# Designing a nanobody against a DUF86 domain-containing protein

An arginine stands out on one helix of the target, a DUF86 domain-containing protein from the Bacteroidota/Chlorobiota group. Its side chain combines a positively charged tip with a long, partly nonpolar stem. The surrounding helices and loop present a similar mixture of charged and oily surfaces.

Target sequence: MGKTVRFFLEHMLDQTGYLIEASRGMTKADFLADRTLRLAFERSLEIIGEAVAKIDDDFKAAHPDIPWRKMRGMRNVVAHVYWEVDHDILWHVVQHDVPVLHEQLKAVLASL

Starting nanobody (VHH) sequence: EVQLVESGGGLVQAGGSLRLSCVASGIEIDDGIVAWYRQPPGNERDWVATILRGFIKYADSVKGRFTVSRDNAKNTLYLQMNSLEPEDTATYYCWDVLGNIWGQGTLVTVSS

Structure prediction before any mutation:
Amino acid sequence: MGKTVRFFLEHMLDQTGYLIEASRGMTKADFLADRTLRLAFERSLEIIGEAVAKIDDDFKAAHPDIPWRKMRGMRNVVAHVYWEVDHDILWHVVQHDVPVLHEQLKAVLASL
Amino acid sequence: EVQLVESGGGLVQAGGSLRLSCVASGIEIDDGIVAWYRQPPGNERDWVATILRGFIKYADSVKGRFTVSRDNAKNTLYLQMNSLEPEDTATYYCWDVLGNIWGQGTLVTVSS
């Protein structure tokens, strides 16, 4: 028996919540200096993208206001950052995209 | 669904200039992460520049010579290339990072 859409959405919500809390009050300089935290952030974005891949297309079509493409693409951000040795993009995504995605996930879960 | 179409490539003499365009459909350029890459003949793709909202970063090899801009009304990303050198000869691609969509590329040849 497979996992439910709720399971994957809750997993994604957990990851976005972690990213928000772990970066709270942090400066960009603190982030750039902490390799362990950067790796944790990279892994969290990968998990989000992997979870989206497990959600069926019918569910995604029923929720067109959710940026499924952006969430799925979180792992591409990691690949781009890793090869270019440029963590400014990772920082920007965590600061500007993740909080919006977190609220969108809460709303979808509440509608189930 | 998402498409990126590059244009503006051609043959130019060293020291010359070209402006490349990347026209997007299926996404809004100002809401994503878009990058310019280039592939010299017989070599791997090299990163050129990335734009994320108002954040722009350039590879050291092109900094000061290349400029990224965009026209949101036309959903188009531009790469202005000045002071071109034979080493800039390559097929230039735009890449939608979040969707992992590449354009078909536009060939730039810089003659000595």

All structures and binding outcomes here are computed, not measured. Numbering runs sequentially along each chain and follows no antibody scheme. Each candidate makes changes to the best binder so far, called the template, and those changes carry forward only where stated.

## 1. K57->V + G99->F

Per the model, binding after K57->V + G99->F moves sharply downward from the template. In the binder's CDR2 loop, K57 forms salt bridges with target D86 and D88, while G99 in CDR3 only grazes target R69 and N76. Valine cannot make polar contacts with those acids, and phenylalanine adds considerable bulk. Either could matter, but the candidate has no reliable modelled pose.

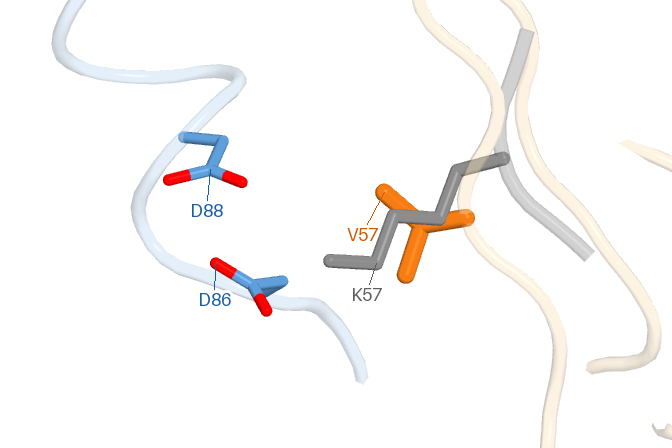
K57->V beside target D86 and D88, with the old side chain gray, the new one orange and target residues blue. In every panel, a dashed line is a polar contact in that particular model; the text follows the consensus of the predictions, so the two can differ.

## 2. D31->I + I33->L

For the D31->I + I33->L candidate, predicted affinity falls. In the template's CDR1, D31 pairs with target K70, and I33 brushes target V77, I89 and V93. Losing the charge pair is a plausible cause, although the new pose is uncertain and neither change is isolated.

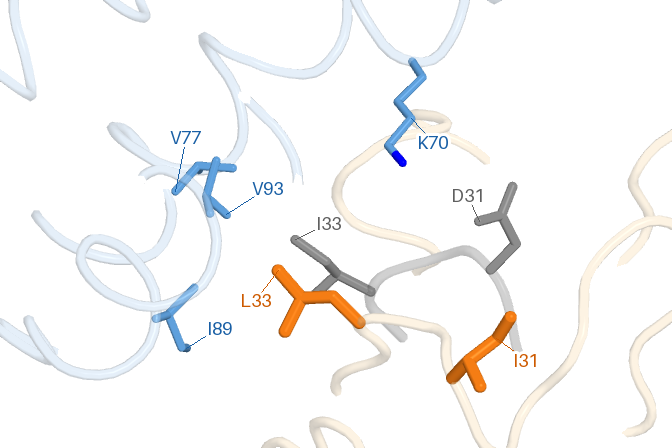
D31->I + I33->L with target K70, V77, I89 and V93.

## 3. L52->D + W95->Q

Under L52->D + W95->Q, computed affinity moves downward. Binder L52 rests against target H92, and binder W95 against target H80. Both replacements are more polar and probably cover these histidine rings less well, though the model cannot place the candidate with confidence.

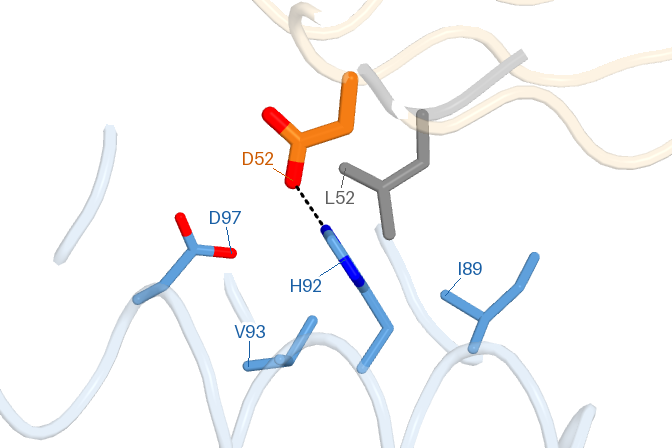
L52->D with target I89, H92, V93 and D97.

## 4. F55->I + K57->A

Here is the prediction for F55->I + K57->A: binding is down by a wide margin. Binder F55 lies on target D88 and I89, next to the salt bridges made by K57. No dependable pose emerges, but shrinking both side chains may leave CDR2 too little to hold this patch with.

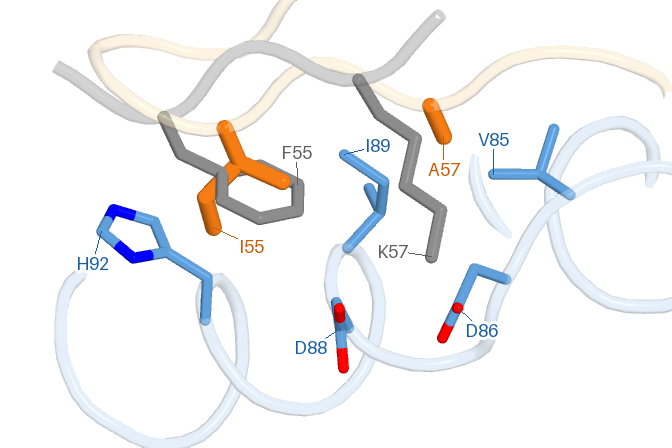
F55->I + K57->A with target V85, D86, D88, I89 and H92.

## 5. F55->W

According to the prediction, F55->W makes the binder about as good at holding the target as the template. Tryptophan keeps the packing on target D88 and I89, and also touches and hydrogen bonds to H92. The added contacts bring no evident gain, so the template keeps F55.

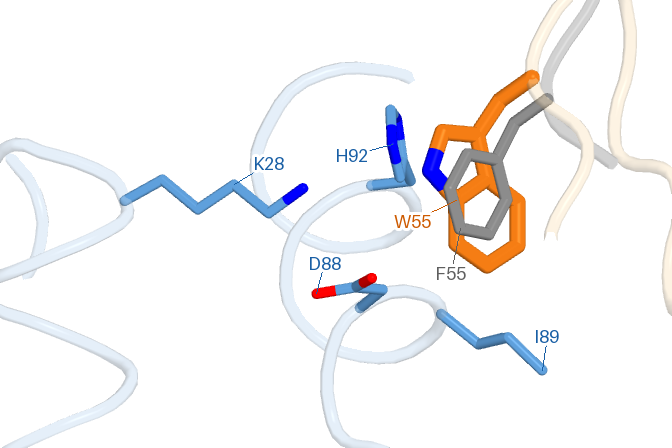
F55->W with target K28, D88, I89 and H92.

## 6. T50->D + G99->F

Per the model, binding after T50->D + G99->F moves downward. Binder T50 hydrogen bonds to target H80 and sits against I89, while binder G99 has little contact. Aspartate may be costly to bury beside a nonpolar residue, or phenylalanine may not fit. The pose is too uncertain to tell.

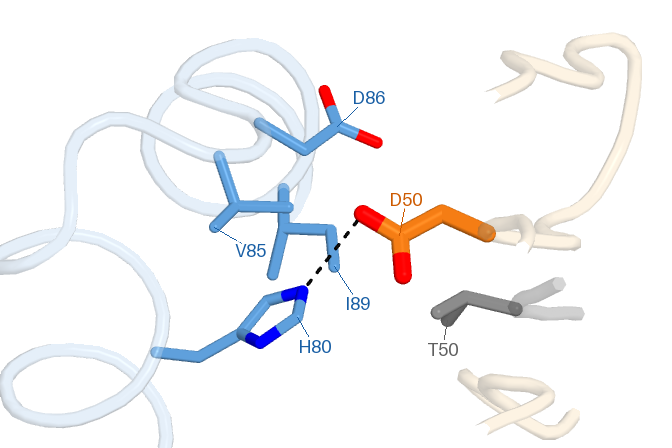
T50->D with target H80, V85, D86 and I89.

## 7. F55->I + L98->G

For F55->I + L98->G, predicted affinity falls relative to the template. Binder L98 covers target K70 and G73, and its backbone hydrogen bonds to N76. Glycine removes that side chain, while isoleucine replaces the ring lying on target D88 and I89. Lost packing is a reasonable guess in the absence of a trustworthy pose.

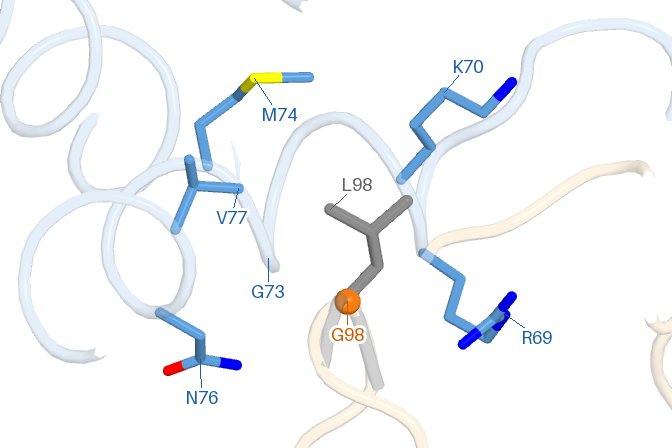
L98->G, laid onto the template's pose, with target K70, G73, M74 and N76.

## 8. T50->Q + D96->L

Under T50->Q + D96->L, modelled affinity moves steeply downward. Binder D96 forms a salt bridge with the target's arginine, R69, which leucine cannot reproduce. Glutamine may also be too long for the threonine's place between target H80 and I89. The pose is unresolved, and either change could be responsible.

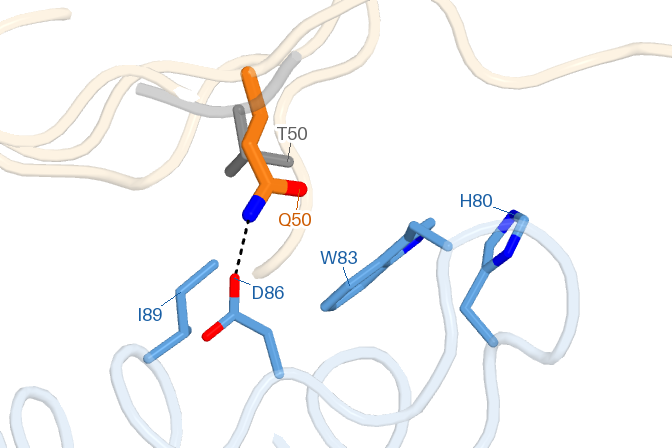
T50->Q with target H80, W83, D86 and I89.

## 9. G99->M

The model's call for G99->M is that binding is down. Binder G99 only skims target R69 and N76, and the methionine candidate has no convincing pose. Since this change stands alone, it suggests that the position needs glycine's small size or backbone freedom, consistent with both candidates carrying G99->F.

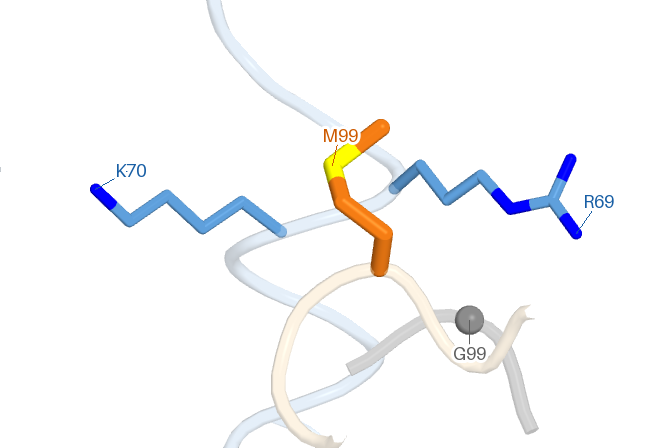
G99->M with target R69 and K70.

## 10. L98->W

According to the prediction, L98->W makes the binder better at holding the target. Tryptophan preserves leucine's contacts with target K70 and G73 and the backbone hydrogen bond to N76, then extends to M74 and V77, plus V93. Because target G73 has no side chain, it probably leaves room for a broad, flat ring against the helix. This candidate becomes the template.

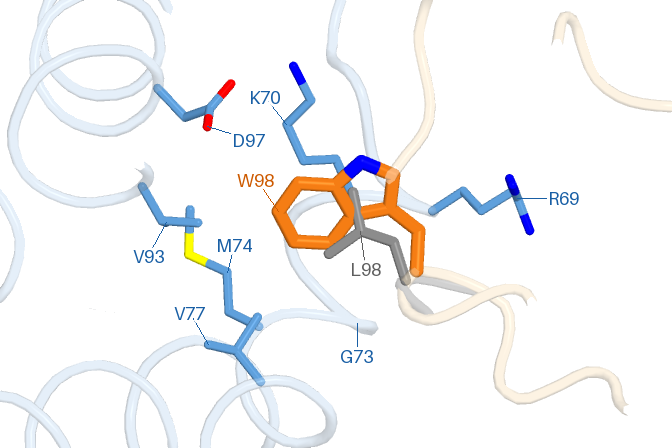
L98->W with target K70, G73, M74, V77 and V93.

## 11. I27->M + D96->T

Per the model, binding after I27->M + D96->T moves far below that of the new template. Both original residues engage target R69, I27 by packing and D96 by charge. There is no reliable pose, but another large loss involving D96 hints that its salt bridge matters, without isolating it.

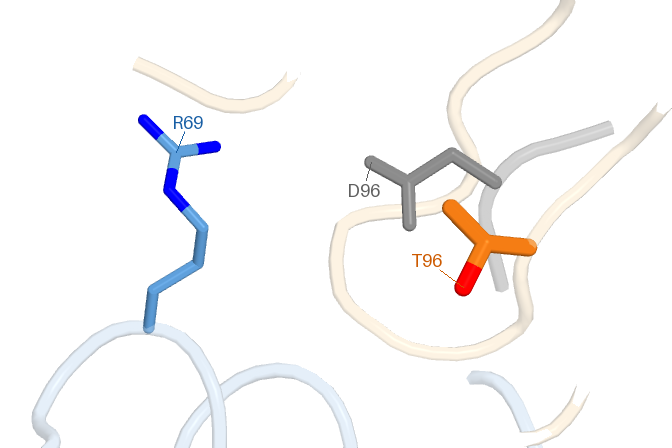
D96->T with target R69.

## 12. W98->E

For the W98->E candidate, predicted affinity falls. Glutamate retains the contact with target G73 and the backbone hydrogen bond to N76, but gives up K70, M74, V77 and V93. A smaller, charged side chain appears poorly suited to covering this largely nonpolar surface.

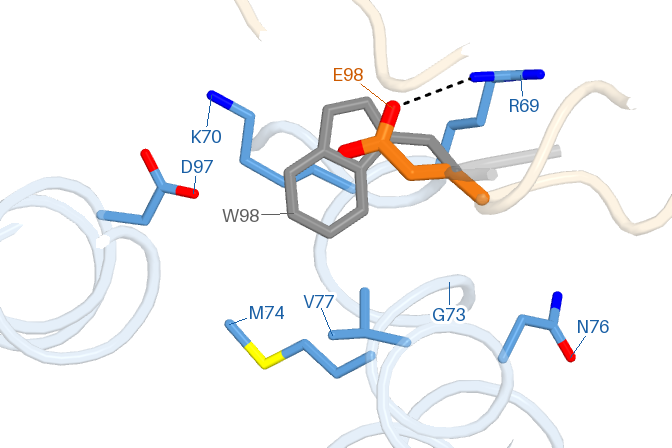
W98->E with target K70, G73, M74, N76 and V77.

## 13. G32->S + F55->L

Under G32->S + F55->L, computed affinity moves upward. Binder G32 has no consistent partner, whereas serine hydrogen bonds to target R69. Leucine at 55 keeps the packing on target D88 and I89 and adds H92. Nearby, binder T50 shifts its packing from target I89 to H80. Either the new bond or the adjusted fit could help, and both changes enter the template.

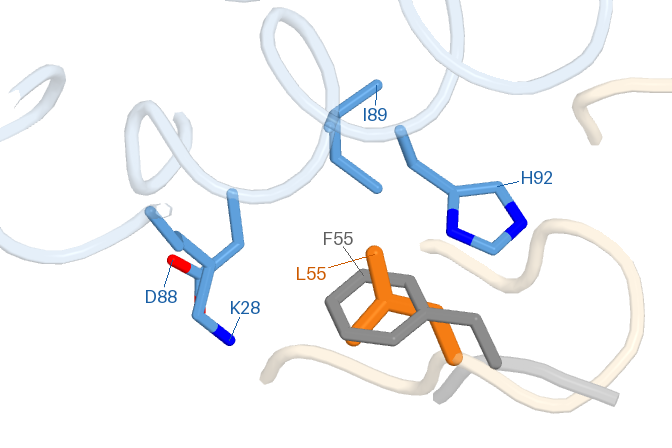
F55->L with target K28, D88, I89 and H92.

## 14. I33->L + K57->Y

Here is the prediction for I33->L + K57->Y: binding is up. Binder L33 settles against target V77 and I89, which isoleucine only brushes. Tyrosine gives up lysine's salt bridges to target D86 and D88, but hydrogen bonds to D88, keeps packing on D88 and I89, and reaches V85. A positive charge at 57 therefore seems dispensable in this setting.

Elsewhere, binder W47 leaves target E84 and gains V81 and Y82, while binder Y37 and T50 lose their hydrogen bonds to target H80. The benefit cannot be assigned to either change alone, and both join the template.

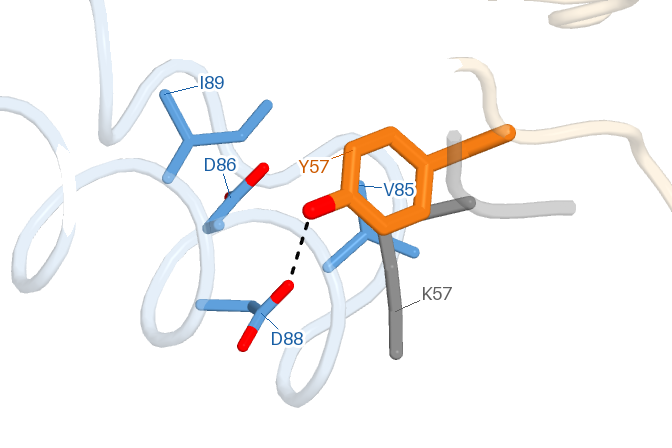
K57->Y with target V85, D86, D88 and I89.

## 15. W98->E

According to the prediction, W98->E on this template makes the binder much worse at holding the target. Here W98 lies across target R69, K70, G73 and M74, and glutamate trades that packing for a salt bridge with R69. Among other shifts, binder S32 loses its hydrogen bond to R69, while binder Y37 regains its bond to target H80. The new polar contacts apparently cannot replace the ring.

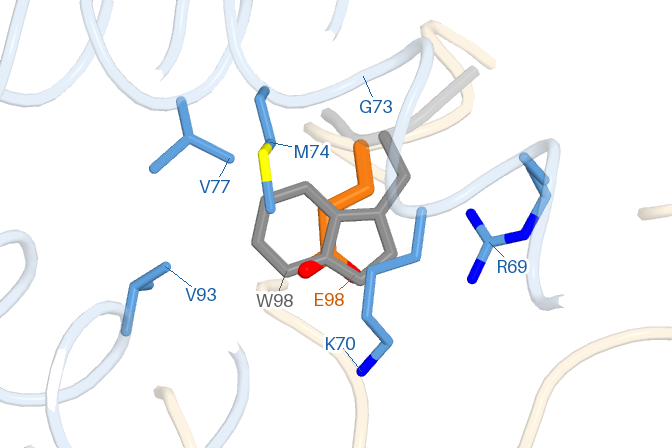
W98->E with target R69, K70, G73 and M74.

## 16. S32->A

Per the model, binding after S32->A moves neither clearly up nor down. Alanine loses serine's hydrogen bond to target R69 and finds no lasting contact, suggesting that the bond contributes little. The template keeps S32.

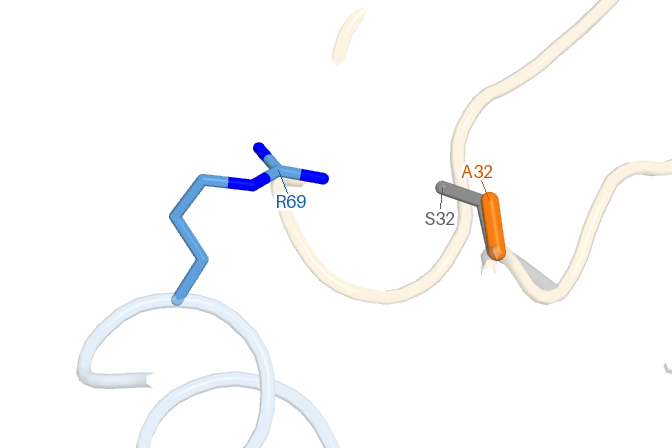
S32->A with target R69.

## The resulting design

The best design is candidate 14, carrying G32->S + I33->L + F55->L + K57->Y + L98->W. It is predicted to bind far better than the starting nanobody, and its interface is modelled with confidence.

Final sequence: EVQLVESGGGLVQAGGSLRLSCVASGIEIDDSLVAWYRQPPGNERDWVATILRGLIYYADSVKGRFTVSRDNAKNTLYLQMNSLEPEDTATYYCWDVWGNIWGQGTLVTVSS

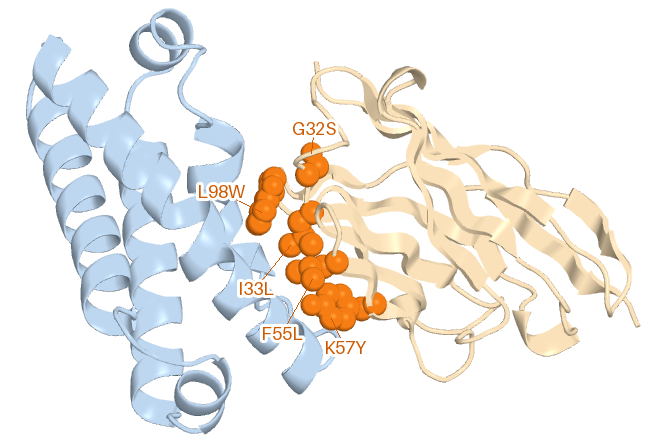
The whole final complex, with the target pale blue, the binder pale orange and side chains that differ from the start as orange spheres.

## What this target wants

The predictions most clearly favor a large aromatic side chain at binder position 98, lying over target G73 and its neighbors. They also favor keeping glycine at 99 and, on evidence from paired changes, acids at 96 and 31 facing target R69 and K70. Binder V97 supplies a backbone hydrogen bond to target N76, and binder R53 a salt bridge to target D97, though neither position is varied.

Around target I89 and H92, the favored combination has leucines at binder positions 33, 52 and 55, with a tyrosine at 57 that both packs and hydrogen bonds. Position 32 accepts serine or alanine.

The predictions argue against glutamate at 98 and bulk at 99. More tentatively, they discourage short nonpolar residues at 57, aspartate at 50 or 52, and removing the acids at 31 and 96. An added hydrogen bond or salt bridge does not by itself ensure better predicted binding, especially when it costs packing.